# An antibody interface with plethodontid modulating factor

Plethodontid modulating factor is a small courtship pheromone protein of lungless salamanders. The site considered here centres on a helix bearing both acidic and hydrophobic side chains, with strands and loops alongside. The binder is an antibody Fv.

Target sequence: MRSTALLIVLVALFSTGEALRCYELDGTIVECEPGNDDICMYFNDGAEEFRRCGMRGECEDIDAIMKTDSTTFQCCSDDLCNA

Starting design: VH: QVQLPESGPRLVKPSETLSLTCSVSGESVNIIGYAWTWIRQHPGKGLEWIGNIYHNGKTKYSPSLKTRLTISIDTSKNQFYLRLNSATAADTAVYYCARIKYEFGFSSFNFIAKMVWGQGTTVTVSS VL: DIVMTQSPLSLPVTPGEPASISCRSSQSLLYSGGNTQLDWYLQKPGQSPQLLIYLVSDRDSGVPDRFSGSGSGTYFTLKISRVEAEDVGVYYCMQSVELPYTFGQGTKVEIK

Predicted structure:
Amino acid sequence: MRSTALLIVLVALFSTGEALRCYELDGTIVECEPGNDDICMYFNDGAEEFRRCGMRGECEDIDAIMKTDSTTFQCCSDDLCNA
Amino acid sequence: QVQLPESGPRLVKPSETLSLTCSVSGESVNIIGYAWTWIRQHPGKGLEWIGNIYHNGKTKYSPSLKTRLTISIDTSKNQFYLRLNSATAADTAVYYCARIKYEFGFSSFNFIAKMVWGQGTTVTVSS
Amino acid sequence: DIVMTQSPLSLPVTPGEPASISCRSSQSLLYSGGNTQLDWYLQKPGQSPQLLIYLVSDRDSGVPDRFSGSGSGTYFTLKISRVEAEDVGVYYCMQSVELPYTFGQGTKVEIK
């Protein structure tokens, strides 16, 4: 039964590493691609709006390239943080 | 049609500051979605990205040059600048300014970076 | 930093014949959103680099259809179906997935 317990522990460890969840613009909840999409995003500049999973490097790119005083831009790493 | 002529001294003494100007015409340096970029081409070697400056004044620098590097922008003159302190012979290169245009998808973030280059200016660092 | 490796570094060609240049990256060039950030530039003699191909396979405006790009992940190819005299110069691959942007060493294409 030690082998069964080890298997359960391994399954539990993988389960506790579940993917980050983010909102989409329509309120749909999605699970992000594990190990790739580590943040939730919200962007609105009055003309374009989106809510989704994303990468940290993408946050840095948007901040440098697109952000203005009239931009609402949120990058966050807590579950469902882009509400 | 954007044009990006580079200007500045063609000879720089070791330990002095290499300073270049990019004079932009046909587009404003203040446009959102662009990066204003310096790239250099070493003799007999490939191309090296130096750094970017963006509409909001934010800069991103090559890690290998960061401690000696300043890029700045003057929107009233429609120019951006390169300063590289403590020049050495290894800084001898053709220096290009360039514009990167970033294109984004609206329903998803589809990043496309298209670069347009100036004509280049040769800078020699020599004692 | 992502290392970009081109092969060959020198490519003598006969006009009218095909040419192929490869580019390998030290890591995947896939960006979030699904684009692969691999571009090709041509530096003709005495000129600055000009964009040929972006996003692996998309030709820039005015680029002849004899130029094609392909590849995925870490291995990419630029092909010229029938080389013309105006195609001489140094070809560079570049990645724009992360800073610092990095270039291959260049492939010098010349008429033999």

Numbering is sequential along each chain, rather than by an antibody scheme. Nothing here is measured: all structures and effects on binding are computed.

Initially, heavy-chain CDR-H1 and CDR-H2 meet target residues D63 to T68, while CDR-H3 reaches target E48, R52, E58, I62, I65 and M66. Light-chain CDR-L1 meets target M55, E58 and D61. Each candidate is built on the current lead, the best design so far, and compared with it.

## The loops around the target helix

The first candidate combines heavy-chain Y54Q and F111S. Y54 rests against target A64 and I65, and F111 grazes I65. Predicted binding is much weaker, and no reliable pose emerges. Replacing both rings with polar groups probably leaves this hydrophobic surface poorly covered.

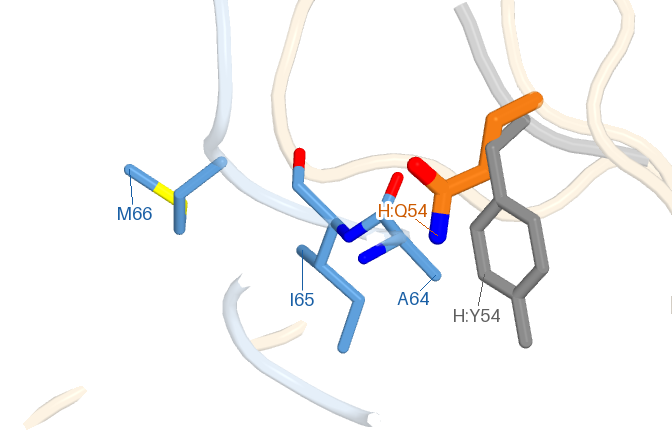
Heavy-chain Y54Q overlaid on the earlier pose near target A64, I65 and M66, with the old side chain gray, the new one orange and target residues blue. Each close-up shows one of several predicted models, with close polar atoms joined by dashes; only those that persist from model to model count as bonds in the text.

Next come heavy-chain I32L, H55Q and F109N. I32 touches target M66 and T68; H55 touches M66 and hydrogen-bonds to the backbone of I65 and K67; F109 lies against R52, E58 and I62. The set is expected to reduce affinity. Its placement is uncertain, though asparagine plausibly offers too little nonpolar surface to replace the ring.

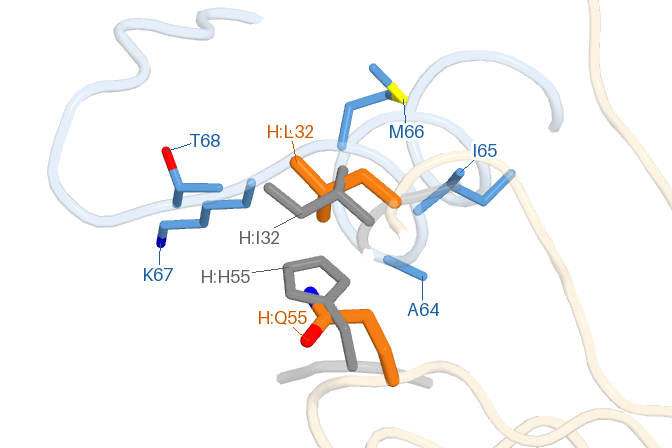
Heavy-chain I32L and H55Q near target I65, M66, K67 and T68.

Heavy-chain Y102W and F106E are then joined by light-chain Y31N. The original residues contact target I65, E48 and E58, respectively, and Y31 also hydrogen-bonds to D61. This candidate comes out far behind in the prediction, without a dependable pose. Placing glutamate near target E48 could cause repulsion.

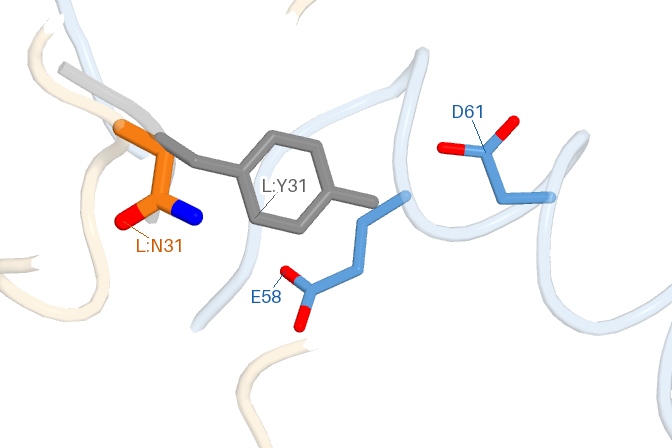
Light-chain Y31N overlaid on the earlier pose beside target E58 and D61.

Another candidate carries heavy-chain N56K and Y102F with light-chain E98L. N56 hydrogen-bonds to the backbone of target D63 and A64, Y102 leans on I65, and E98 has no persistent contact. The combination is computed to be strongly unfavorable, and its geometry is unresolved. Lysine may be too long to reproduce asparagine's backbone bonds.

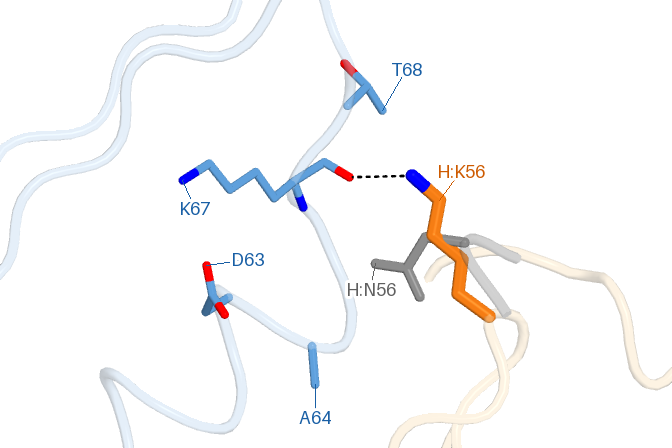
Heavy-chain N56K near target D63, A64, K67 and T68.

Heavy-chain H55Y and F106L are tested with light-chain Y31W. These affect H55's bonds to the backbone of target I65 and K67, F106's contact with E48, and Y31's contacts with E58 and D61. A large reduction in affinity is expected. No trustworthy pose is found, so crowding by the larger rings is only a possibility.

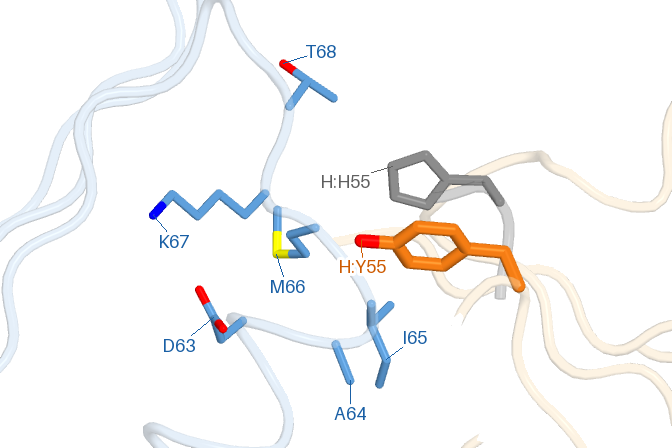
Heavy-chain H55Y near target I65, M66 and K67.

## CDR-L1 and its heavy-chain partners

Light-chain S32 touches target M55 and hydrogen-bonds to E58. Its swap S32N comes with heavy-chain I32M, at target M66 and T68, and F109T, at R52, E58 and I62. Predicted binding is far weaker. With no settled pose, contacts cannot identify the cause.

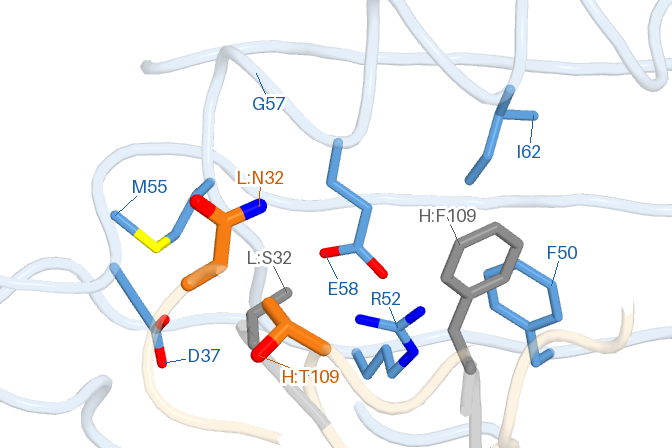
Light-chain S32N and heavy-chain F109T near target R52, M55, E58 and I62.

The following candidate pairs light-chain S32D, beside target M55 and E58, with heavy-chain I32V and Y102H, whose old side chains cover M66, T68 and I65. It falls far behind in the prediction and cannot be placed reliably. Aspartate may be repelled by target E58, while histidine offers I65 a more polar partner.

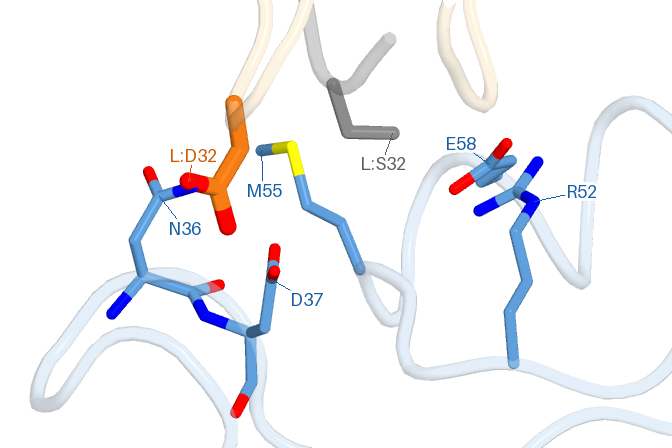
Light-chain S32D overlaid on the earlier pose near target D37, M55 and E58.

Light-chain S32R puts the opposite charge beside target E58. It accompanies heavy-chain Y54F, against target A64 and I65, and H55E, at the backbone bonds to I65 and K67. The result is computed to be highly unfavorable, again with uncertain geometry. One possible cost is that charged glutamate cannot donate hydrogen bonds as histidine can.

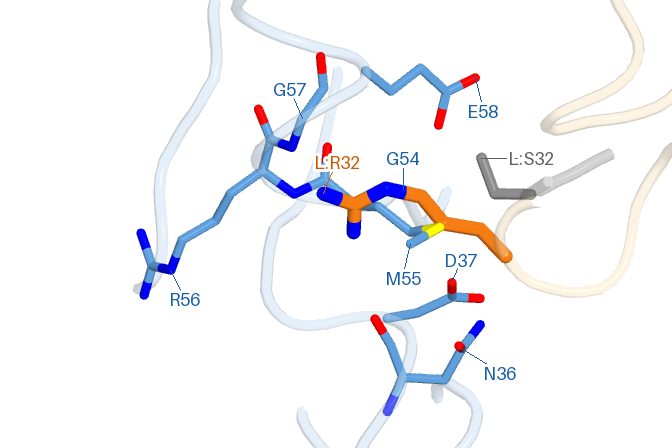
Light-chain S32R overlaid on the earlier pose near target D37, M55 and E58.

Heavy-chain Y54F returns with heavy-chain F106S and light-chain S32Y. The old residues meet target A64 and I65, E48, and M55 and E58, respectively. Predicted binding is essentially unchanged, so the starting design remains the current lead. Heavy-chain F54 keeps both contacts, suggesting that the hydroxyl is dispensable, and S106 only brushes target E48. Light-chain Y32 loses the hydrogen bond but lies across target M55, G57 and E58, which may compensate.

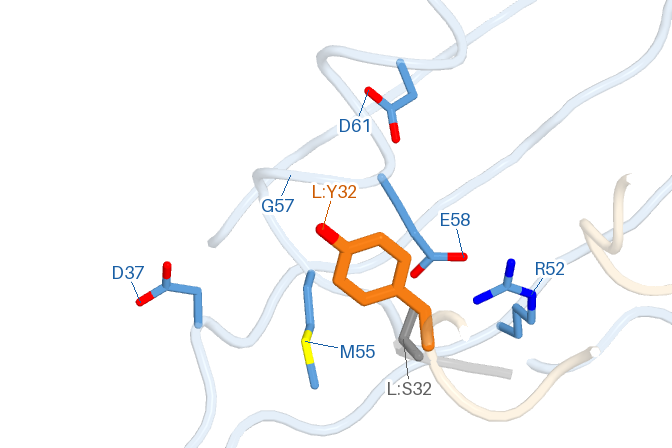
Light-chain S32Y beside target M55, G57 and E58.

## CDR-H3 between helix and strands

Heavy-chain F106K, F109E and F111W alter rings that contact target E48, lie on R52, E58 and I62, and graze I65, respectively. Together they are expected to reduce affinity. No reliable pose results; glutamate may suit the neighbourhood of target E58 poorly, and tryptophan may be too bulky.

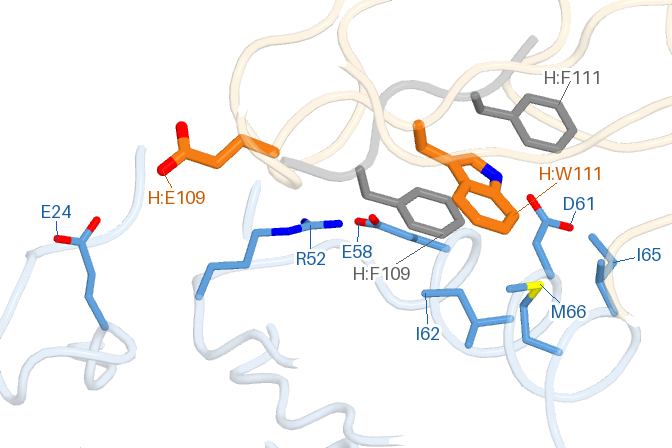
Heavy-chain F111W and F109E near target R52, E58, I62 and I65.

Heavy-chain N110Q and F111L change two neighbours: N110 has no lasting target contact, and F111 just reaches target I65. The pair is expected to enhance affinity and becomes the current lead.

The pose shifts. Heavy-chain L111 settles against target D61, I62 and M66, while Q110 skims R52 and E58. Heavy-chain F104 leaves target I65 and gains F43, F50 and I62. Heavy-chain H55 and N56 lose their bonds to the backbone of target K67 and D63, respectively. The smaller, branched leucine may allow closer hydrophobic packing that outweighs those losses, although neither swap is tested alone.

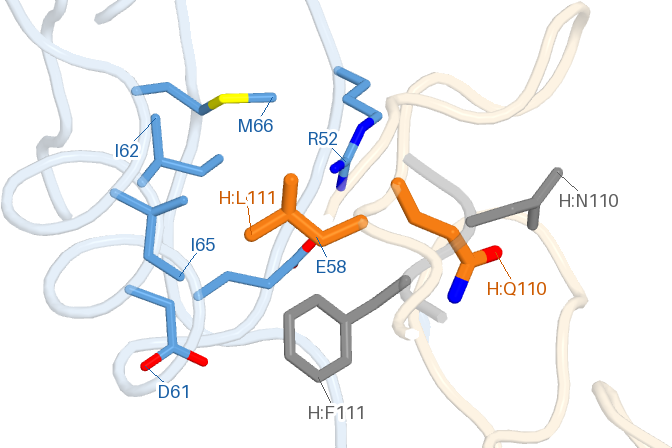
Heavy-chain F111L and N110Q near target R52, E58, D61, I62 and M66.

On this new background come heavy-chain H55W, S108A and L111Y. H55 now only brushes target A64, I65 and K67, S108 makes a backbone hydrogen bond with R52, and L111 contacts D61, I62 and M66. Predicted binding is much weaker, with no dependable pose. Tyrosine may overfill the space that leucine occupies, consistent with the other aromatic residues seen at this position.

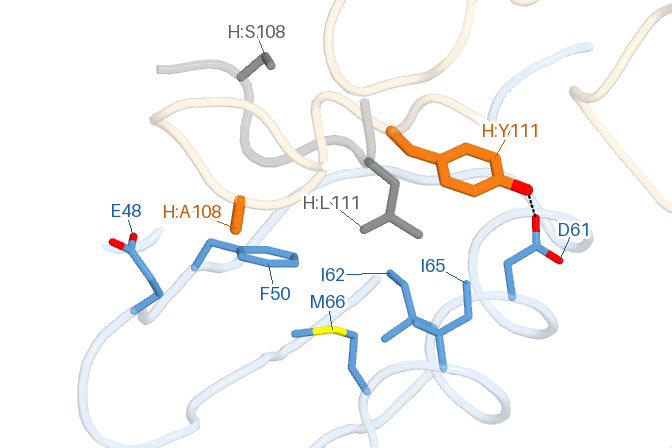
Heavy-chain L111Y and S108A near target F50, D61, I62 and M66.

Heavy-chain G33F and F104W both add bulk. G33 shares a backbone-to-backbone hydrogen bond with target I65, and F104 sits against F43, F50, I62 and M66. The candidate comes out behind in the prediction. Heavy-chain F33 loses the bond and only grazes target I65, W104 trades M66 for E48, and I32 also loses M66. The larger side chains seem to disturb the fit at the helix end.

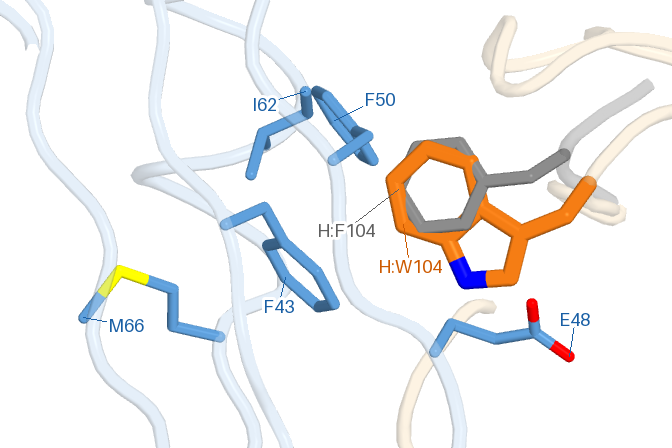
Heavy-chain F104W among target F43, E48, F50, I62 and M66.

Next are heavy-chain H55V and F109I. H55 lightly touches target A64, I65 and K67; F109 now rests on F50 and makes a backbone hydrogen bond with R52. The pair is computed to be unfavorable. Heavy-chain V55 has no stable contact, I109 keeps the bond but loses target F50, and F104 exchanges I62 for E48. Loss of ring-to-ring packing may contribute.

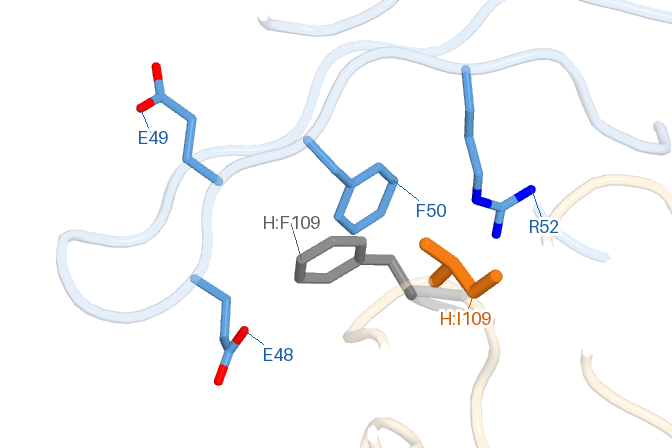
Heavy-chain F109I near target F50 and R52.

## The rim and the neighbouring strand

Heavy-chain I32A and Y34F are combined with light-chain S32G. Heavy-chain I32 contacts target M66 and T68, and Y34 grazes I65; light-chain S32 now just reaches target D37 and C53. Predicted binding is stronger, and all three swaps enter the current lead.

Heavy-chain A32 retains target M66, F34 still grazes I65, and light-chain G32 skims D37, M55 and E58. Hydrogen bonds return from heavy-chain H55 to the target K67 backbone and from light-chain Y31 to D61. However, heavy-chain K60 loses a salt bridge with target E60, light-chain L30 loses a backbone bond with N36, and Y31 leaves M55. Smaller side chains may ease the fit, but these mixed changes offer no clear explanation.

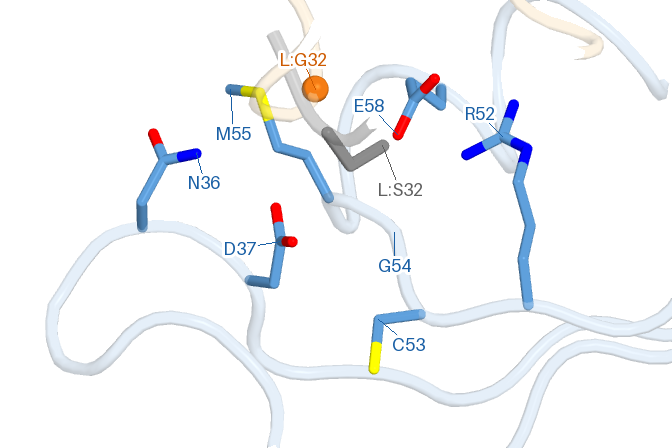
Light-chain S32G near target D37, C53, M55 and E58.

Heavy-chain Y54F, at target A64 and I65, now joins light-chain Y31K and N35D. Y31 touches target E58 and hydrogen-bonds to D61, while N35 has no regular contact. This candidate comes out ahead in the prediction and becomes the current lead. Heavy-chain F54 preserves its packing, light-chain K31 lies against target M55, and D35 makes no steady contact. Lysine may suit the acidic surroundings, but it shows no salt bridge, and the gain belongs to the set.

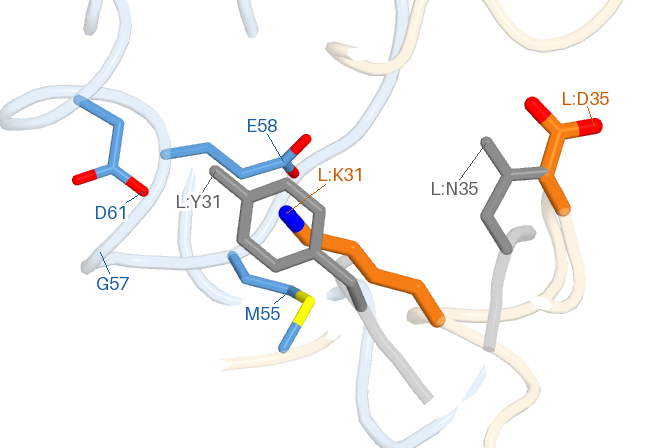
Light-chain Y31K and N35D near target M55, E58 and D61.

Heavy-chain F109T is paired with light-chain G32E. F109 contacts target F50 and has a backbone bond with R52; G32 now has a backbone bond with N36. The swaps are expected to reduce affinity. Heavy-chain T109 keeps both interactions and adds a hydrogen bond to target R52. Light-chain E32 touches and hydrogen-bonds to target N36, but approaches the like-charged E33. Repulsion and the lost ring may outweigh the new contacts.

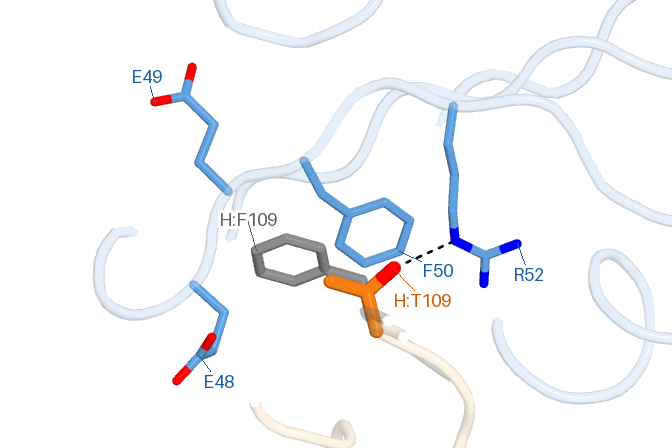
Heavy-chain F109T beside target F50 and R52.

## The whole interface

The best design overall carries heavy-chain I32A, Y34F, Y54F, N110Q and F111L, plus light-chain Y31K, S32G and N35D. Its interface is modelled with confidence, and its predicted binding is far stronger than that of the starting design.

Final design: VH: QVQLPESGPRLVKPSETLSLTCSVSGESVNIAGFAWTWIRQHPGKGLEWIGNIFHNGKTKYSPSLKTRLTISIDTSKNQFYLRLNSATAADTAVYYCARIKYEFGFSSFQLIAKMVWGQGTTVTVSS VL: DIVMTQSPLSLPVTPGEPASISCRSSQSLLKGGGDTQLDWYLQKPGQSPQLLIYLVSDRDSGVPDRFSGSGSGTYFTLKISRVEAEDVGVYYCMQSVELPYTFGQGTKVEIK

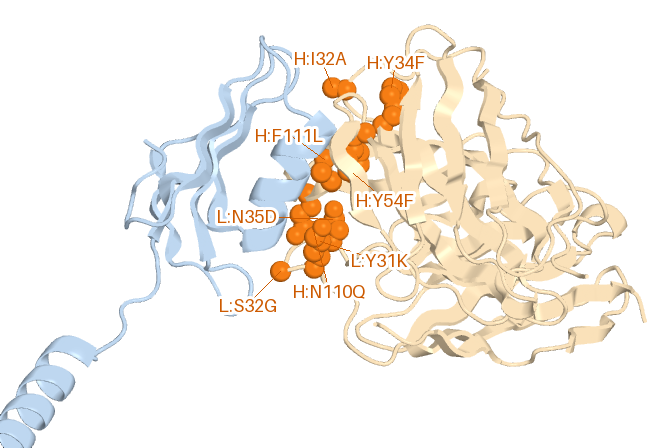
The final complex, with the target pale blue, the binder pale orange and side chains that differ from the start shown as orange spheres.

The predictions favor hydrophobic packing across the target's helix and strands. Heavy-chain F104 spans target F43, E48, F50, I62 and M66, while a medium-sized aliphatic residue, heavy-chain L111, fits against D61, I62 and M66. The rings of heavy-chain F54 and Y102 cover target I65, and that of F109 meets F50.

Hydrogen bonds involving backbone atoms secure the edges: heavy-chain G33 to target I65, N56 to A64, S108 and F109 to R52, and light-chain G32 to N36. Small residues suit position 32 of both chains in this pose. Lysines fit at the rim, where heavy-chain K60 again forms a salt bridge with target E60, heavy-chain K58 touches A64 and light-chain K31 touches M55.

Because every candidate changes several residues, the cautions are inferences. The predictions favor keeping heavy-chain H55 and F109, avoiding extra bulk at heavy-chain 33, 104 and 111, and keeping acidic side chains away from light-chain 32 and heavy-chain 106 and 109, which lie near the target's own carboxylates.